Scientist: The target is a bacterial glutaredoxin domain-containing protein, with this sequence: MTEQDKTVQFYGAMWCGDTRRARGWFDQHQIPYRWIDIDEDADAAERVRELNNGFRSIPTLLFHDGSRLVEPSTSRLEEHARKLGLLSPPQPLPPVTSEE

The starting antibody Fv, numbered sequentially along each chain, is: VH: EVQLVQSGAEVKKPGESLKISCKGSGYDFTDVWIGWVRQMPGKGLEWMGDIFIDDSFTTYSEKFKVQVTISADKSISTAYLQWSSLKASDTAMYYCARVPPPEPGDNADIIDYWGQGTLVTVSS VL: DIVMTQTPLSLSVTPGQPASISCRSSQSLLISDGTSLLHWYLQKPGQSPQLLIYKASNRFSGVPDRFSGSGSGTDFTLKISRVEAEDVGVYYCSQSKSSPKTFGQGTKVEIK

Computed backbone of the complex, before any changes:
Amino acid sequence: MTEQDKTVQFYGAMWCGDTRRARGWFDQHQIPYRWIDIDEDADAAERVRELNNGFRSIPTLLFHDGSRLVEPSTSRLEEHARKLGLLSPPQPLPPVTSEE
Amino acid sequence: EVQLVQSGAEVKKPGESLKISCKGSGYDFTDVWIGWVRQMPGKGLEWMGDIFIDDSFTTYSEKFKVQVTISADKSISTAYLQWSSLKASDTAMYYCARVPPPEPGDNADIIDYWGQGTLVTVSS
Amino acid sequence: DIVMTQTPLSLSVTPGQPASISCRSSQSLLISDGTSLLHWYLQKPGQSPQLLIYKASNRFSGVPDRFSGSGSGTDFTLKISRVEAEDVGVYYCSQSKSSPKTFGQGTKVEIK
């Protein structure tokens, strides 16, 4: 499976705290994702509403196996990523944050 | 009743370290962001950064990223702002600020409650 | 950074008269649900700031109905229909759409 085939589709908006945490988690673990800003893409915003019973629930993450996570906790992210083989061998992941 | 209570005023010299605190009560402290805001004498408000208390995920404004450290101890419902080496230009009032958990599908990222402020004076 | 510009910076009002404060952002604060992430705070003398209006037009709990907010996108207004002595202080607009959060310069409201 190529890197492109495993790329997570990450719908969100950076004003959203849950989006910031989830994106930071992906960056910290060096997991590639396609960032999709729902405020700059009306079709993406509509897709998020379609996936979430009309709610604009962000972040919404679509994985290569067709599974999705909506507004996930960090522990839910870690569990799911391990199941899909997205986490590299153990690496120290110090908190690295920047505003946005 | 939601409360954010900050540590008392500080008078320090340039080069000294300092850690000020913000203790929350009246809500689930772990399910919120706590931000820090600087107000220099006679000036407006500046956002410094914030921390999500449950997992200590921290974000800094670029201006403050190397100037301060934001941390938390969720076991005592407390967030911290600290300097390793104070400068005279750090003289200001510092507020902590609560950003509540969003409602499902309604992520507003607003500040609804503020601490009383901690005055930090740095002079030789 | 999104620059927030308030006018006027100072306002002297006769008690019981209306007041109006403008806030302009350097970028649109509109988000995908049609709301704007623009908020208003009041810092009374010697006090910390307190939330008045969030998302342009929603009054926070306990805020008197003489305060109202309007506007969308880049241009916003806070109105006080009848200024009272307890309304003195510095009013700040703020945006939460882009990091870092930024504030206007403040508008000092005084009673004449």

Colleague: None of these binders has been made or assayed; all structures and binding effects are predictions.

Scientist: What happens with light-chain Ile31 to Glu and Pro100 to Leu?

Colleague: The calculation strongly disfavors the pair and finds no reliable pose. Ile31 originally rests against target Trp15 and Asp39, while Pro100 has no stable contact. Glutamate might repel Asp39, but either change could be responsible.

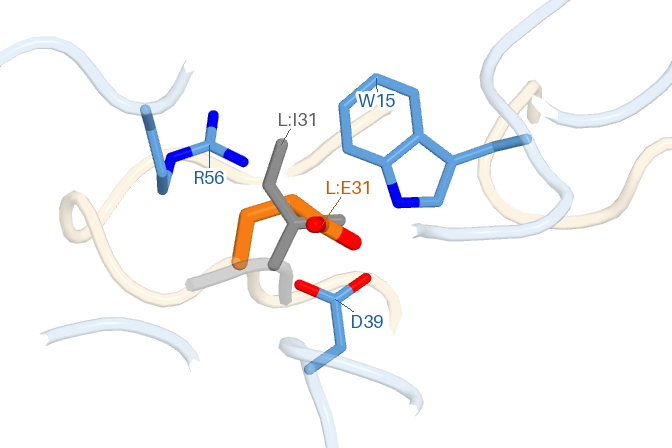
Light-chain Ile31 to Glu, overlaid on the baseline pose near target Trp15, Asp39 and Arg56, with the old side chain gray, the new orange and target residues blue. Throughout, dashed lines are the polar contacts of just the one model drawn; the text counts only contacts that most of the models share.

Scientist: And heavy-chain Phe52 to Asn with Phe57 to Trp?

Colleague: Expected affinity is about the same, so the baseline stays. Position 52 trades packing against target Arg21 for a hydrogen bond. As the pose shifts, the larger Trp57 keeps target Arg21 and Gly24, leaves Arg20, and reaches Trp25 and Gln28. Gains and losses may cancel.

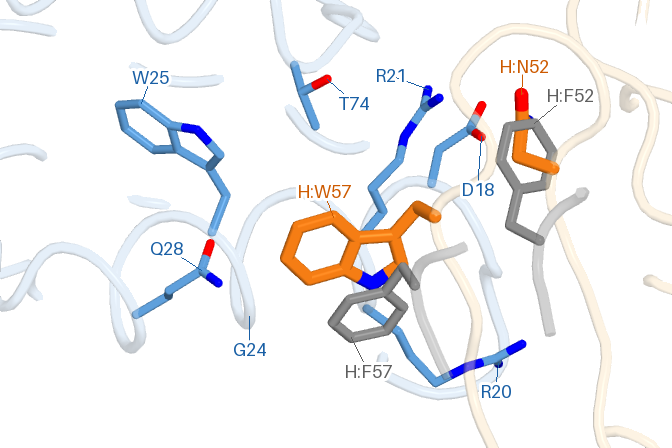
Heavy-chain Phe52 to Asn and Phe57 to Trp, with target Arg21, Gly24, Trp25 and Gln28.

Scientist: What about heavy-chain Gly105 to Arg?

Colleague: The calculation is indifferent. Glycine has no lasting contact; arginine reaches target loop residues Phe55 and Ser57, without evident benefit.

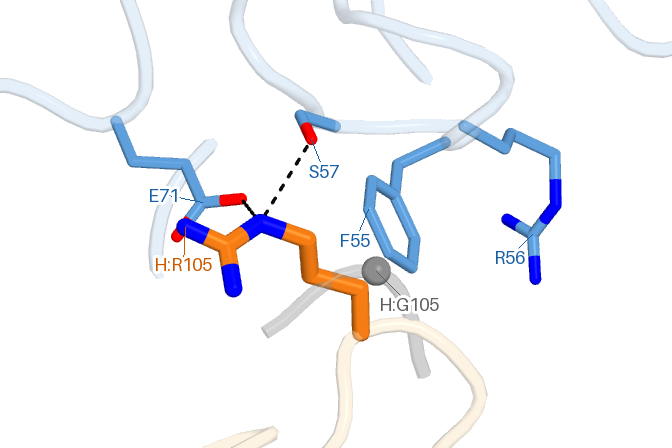
Heavy-chain Gly105 to Arg, with target Phe55 and Ser57.

Scientist: Light-chain Ser96 to Val?

Colleague: Predicted affinity holds steady. Either residue only grazes target Trp15. Target Arg20 loses its packing with heavy-chain Trp33 and its salt bridge to heavy-chain Asp50, apparently at little cost.

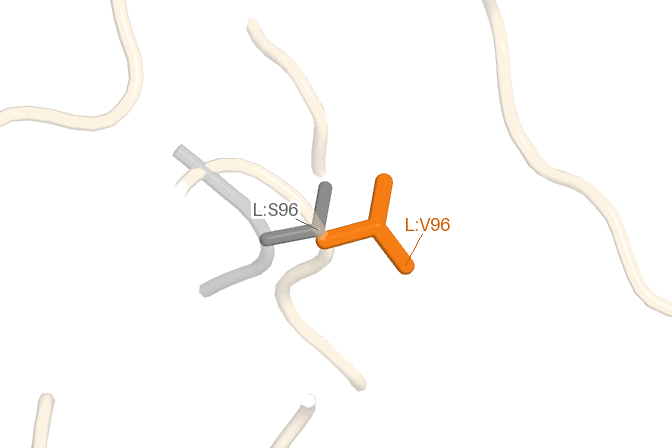
Light-chain Ser96 to Val, with no target residue close enough to show.

Scientist: How does light-chain Ser32 to Lys fare?

Colleague: It is expected to reduce affinity. The backbone hydrogen bond to target Asp39 survives, but serine's side-chain bonds to target Asp39 and Arg56 disappear. A small hydroxyl seems to fit better than a long, positive side chain.

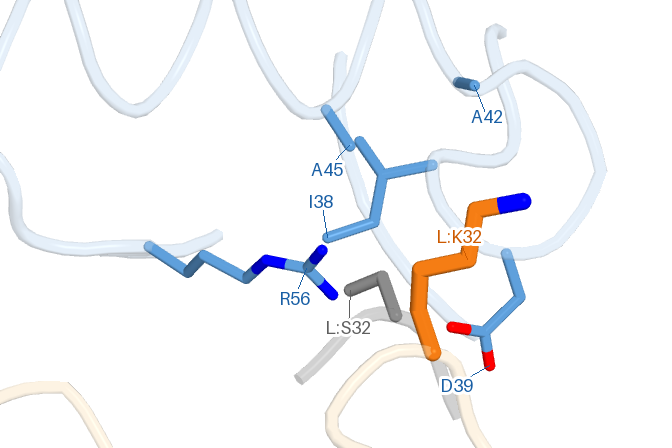
Light-chain Ser32 to Lys, with target Asp39 and Arg56.

Scientist: And heavy-chain Thr59 to Asn?

Colleague: The modelled interface deteriorates. Threonine hydrogen-bonds to target Arg20, whereas asparagine scarcely reaches it, which may explain the cost. Heavy-chain Trp33 also loses its packing there.

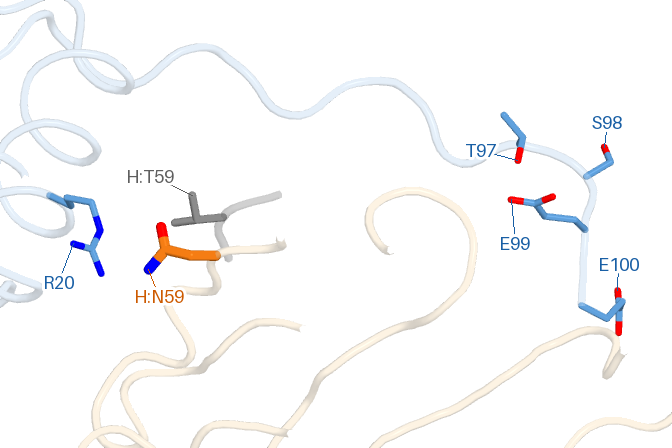
Heavy-chain Thr59 to Asn, with target Arg20.

Scientist: What about heavy-chain Asp50 to Gly together with Gly105 to Arg?

Colleague: That variant is strongly disfavored, with no dependable pose. Arg105 alone is neutral, which points to Gly50 or the combination. Asp50 forms a salt bridge with target Arg20, but the light-chain Val96 variant loses that harmlessly, so glycine may also unsettle the binder's structure.

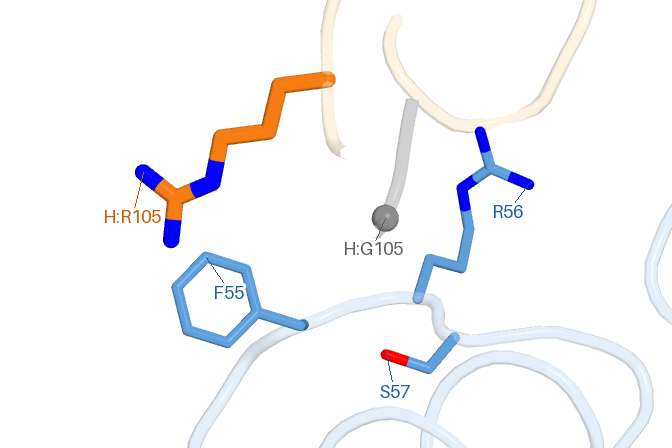
Heavy-chain Gly105 to Arg, overlaid on the baseline pose near target Phe55, Arg56 and Ser57.

Scientist: Light-chain Leu37 to Tyr?

Colleague: Expected affinity falls sharply. Leucine lies against target Trp15, and with tyrosine no convincing pose emerges. The larger, more polar ring may fit poorly there.

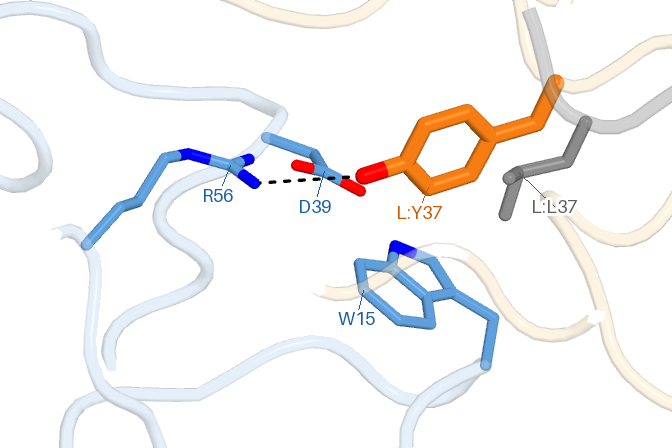
Light-chain Leu37 to Tyr, with target Trp15, Asp39 and Arg56.

Scientist: How does light-chain Ser99 to Glu fare?

Colleague: It is expected to enhance affinity and becomes the baseline. Serine has no stable contact, while glutamate lies against target Arg20, plausibly helped by their opposite charges. Heavy-chain Asp109 gains a hydrogen bond to the target's Gly17 backbone, although heavy-chain Trp33 leaves target Arg20 and light-chain Ser32 loses its bond to target Arg56.

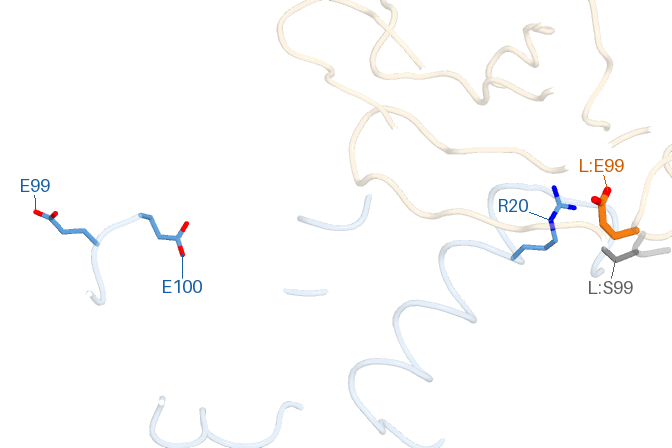
Light-chain Ser99 to Glu, with target Arg20.

Scientist: And heavy-chain Asp31 to Asn?

Colleague: The calculation has no real preference. Neither residue consistently touches the target, so Asp31 stays.

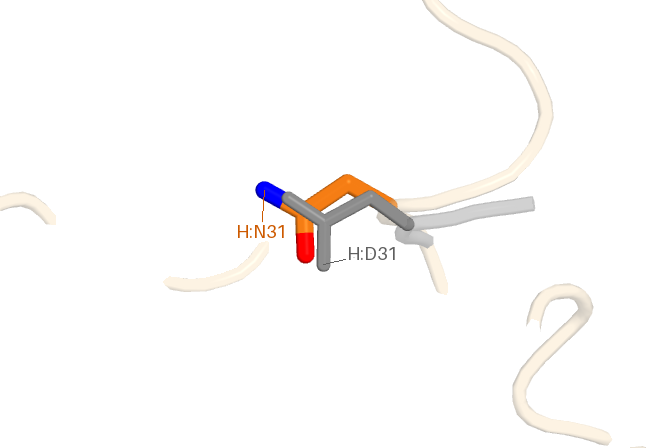
Heavy-chain Asp31 to Asn, with no target residue close enough to show.

Scientist: What about heavy-chain Asn107 to Pro with light-chain Glu99 to Thr?

Colleague: Predicted affinity is much the same, and the baseline stands. Proline keeps target Trp15 but loses Cys16 and Ile58, and threonine only brushes target Met14 and Arg20. Gains elsewhere, including a salt bridge from light-chain Lys97 to target Glu40, may compensate.

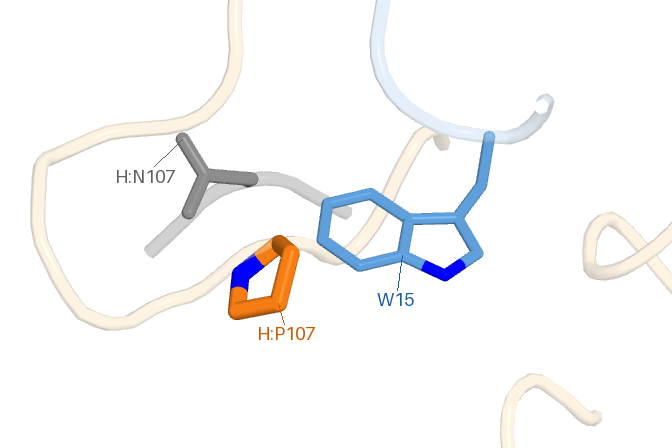
Heavy-chain Asn107 to Pro near target Trp15, with the old binder overlaid on the new pose.

Scientist: Heavy-chain Val32 to Ile with Trp33 to Leu?

Colleague: The modelled interface improves, and both changes join the baseline. Position 32 has no steady contact either way. Trp33 rests against target Gly17 and Arg21, whereas leucine merely skims Arg20. Meanwhile, heavy-chain Phe52 gains target Gly17, and heavy-chain Asp31 forms a salt bridge with target Arg21, though near the like-charged Asp18. A smaller side chain may let its neighbors settle closer, but neither change can be credited alone.

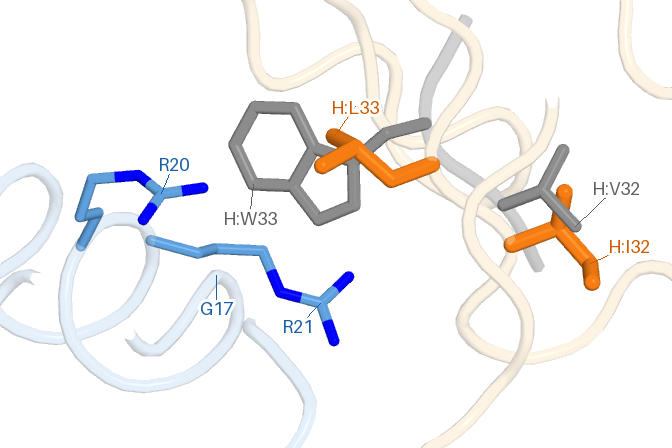
Heavy-chain Val32 to Ile and Trp33 to Leu, with target Gly17, Arg20 and Arg21.

Scientist: What does light-chain Ser98 to Asp do?

Colleague: The calculation disfavors it. Neither residue has a lasting target contact, so the contacts leave this unexplained.

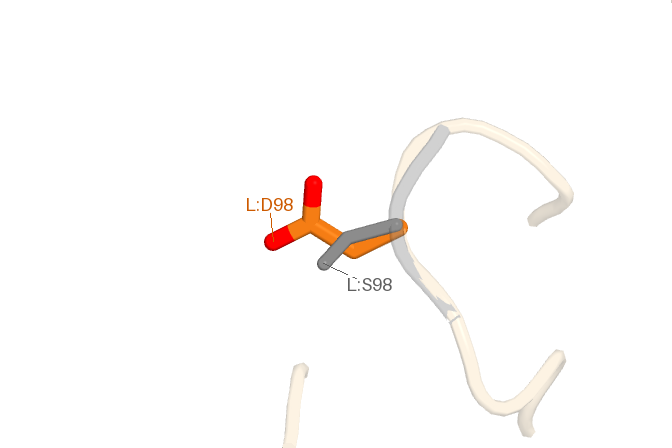
Light-chain Ser98 to Asp, with no target residue close enough to show.

Scientist: And light-chain Lys97 to Arg?

Colleague: That is expected to reduce affinity. Both side chains lie against target Trp15, and arginine even adds a salt bridge to target Asp39. The contacts don't account for the decline; an extra salt bridge guarantees nothing.

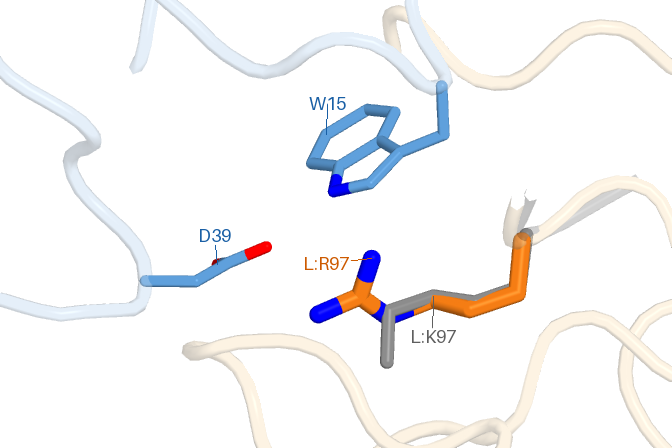
Light-chain Lys97 to Arg, with target Trp15 and Asp39.

Scientist: How about heavy-chain Asn107 to Met with light-chain Leu37 to Asp?

Colleague: The modelled interface deteriorates badly, leaving no reliable pose. Asn107 touches target Cys16 and Ile58 and hydrogen-bonds to the latter's backbone, a bond methionine's side chain cannot replace. Aspartate puts charge where leucine meets target Trp15. Either could hurt.

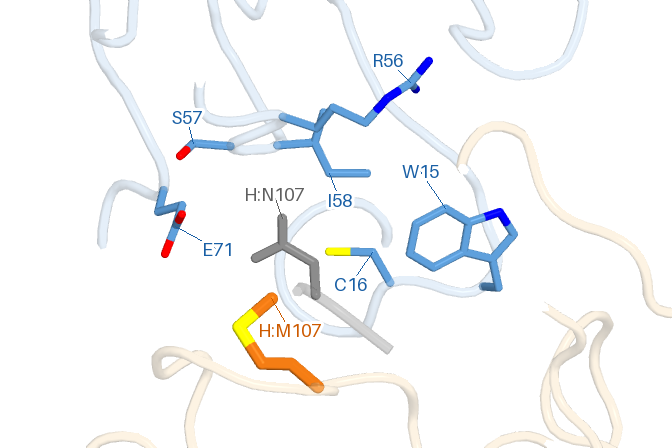
Heavy-chain Asn107 to Met, overlaid on the baseline pose near target Trp15, Cys16 and Ile58.

Scientist: Heavy-chain Phe52 to Ile with Phe57 to Leu?

Colleague: The pair is heavily disfavored and cannot be placed with confidence. The original rings cover target helix residues Gly17, Arg20, Arg21 and Gly24. Flat rings may suit these glycines and arginines better than branched side chains, though the earlier Asn52 and Trp57 pair suggests that both needn't be aromatic.

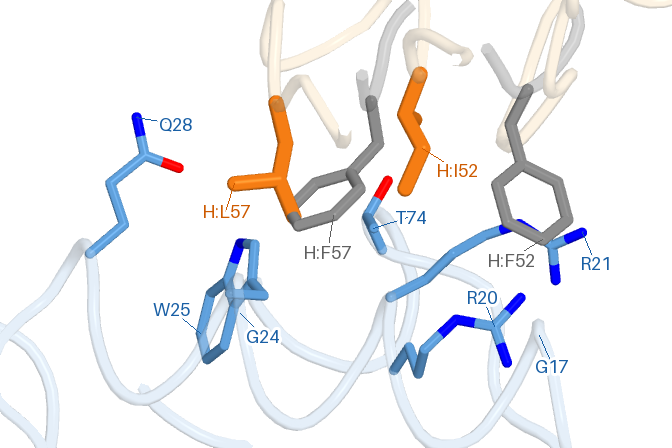
Heavy-chain Phe52 to Ile and Phe57 to Leu, with target Gly17, Arg20, Arg21 and Gly24.

Scientist: What does light-chain Leu37 to Tyr do on the current baseline?

Colleague: Again, it is expected to reduce affinity greatly. Here tyrosine keeps the contact with target Trp15 and hydrogen-bonds to Arg56. Despite other added contacts, heavy-chain Asp55 loses target Thr74 and heavy-chain Phe57 loses target Gly24. The extra bulk may disturb the fit across the interface.

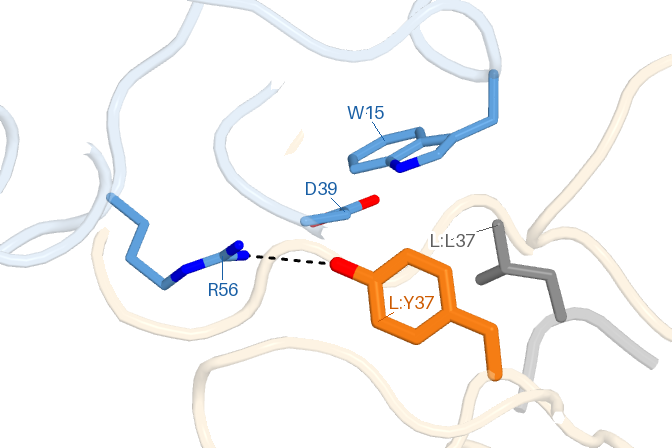
Light-chain Leu37 to Tyr, with target Trp15, Asp39 and Arg56.

Scientist: And heavy-chain Phe57 to Ser?

Colleague: The modelled interface deteriorates. Serine keeps target Arg21 but loses Arg20 and Gly24, probably because it is too small to span that stretch of helix.

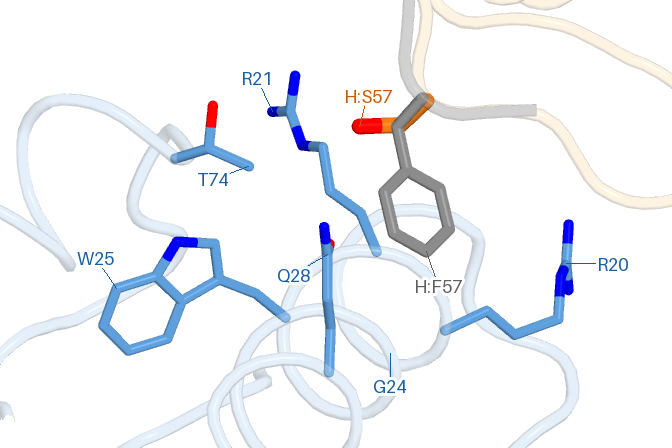
Heavy-chain Phe57 to Ser, with target Arg20, Arg21 and Gly24.

Scientist: Which design comes out best overall?

Colleague: The one carrying light-chain Ser99 to Glu with heavy-chain Val32 to Ile and Trp33 to Leu. It is strongly favored over the start, with moderate confidence in its predicted interface. Its sequence is: VH: EVQLVQSGAEVKKPGESLKISCKGSGYDFTDILIGWVRQMPGKGLEWMGDIFIDDSFTTYSEKFKVQVTISADKSISTAYLQWSSLKASDTAMYYCARVPPPEPGDNADIIDYWGQGTLVTVSS VL: DIVMTQTPLSLSVTPGQPASISCRSSQSLLISDGTSLLHWYLQKPGQSPQLLIYKASNRFSGVPDRFSGSGSGTDFTLKISRVEAEDVGVYYCSQSKSEPKTFGQGTKVEIK

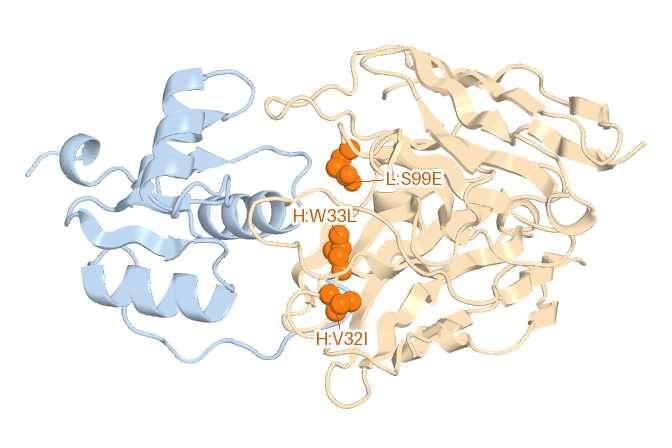
The final complex, with the target pale blue, the binder pale orange and side chains that differ from the start as orange spheres.

Scientist: So what does this target want from a binder?

Colleague: Around target Arg20 and Arg21, the predictions favor acidic partners: light-chain Glu99 and heavy-chain Asp109 for the first, heavy-chain Asp31, Asp54 and Asp55 for the second. They also favor a broad aromatic side chain at heavy-chain 57, with Phe52 alongside and the Ile32 and Leu33 pair nearby.

Against target Trp15, the favored design keeps hydrophobic light-chain Ile31 and Leu37, plus Lys97. Small polar residues supply hydrogen bonds: light-chain Ser32 to target Asp39 and Arg56, and heavy-chain Asn107 to the target's Ile58 backbone, although one paired variant tolerates proline at 107.

On the light chain, the predictions argue against tyrosine at 37 above all, and against lysine at 32, arginine at 97 and aspartate at 98. On the heavy chain, they disfavor serine at 57, asparagine at 59 and probably glycine at 50.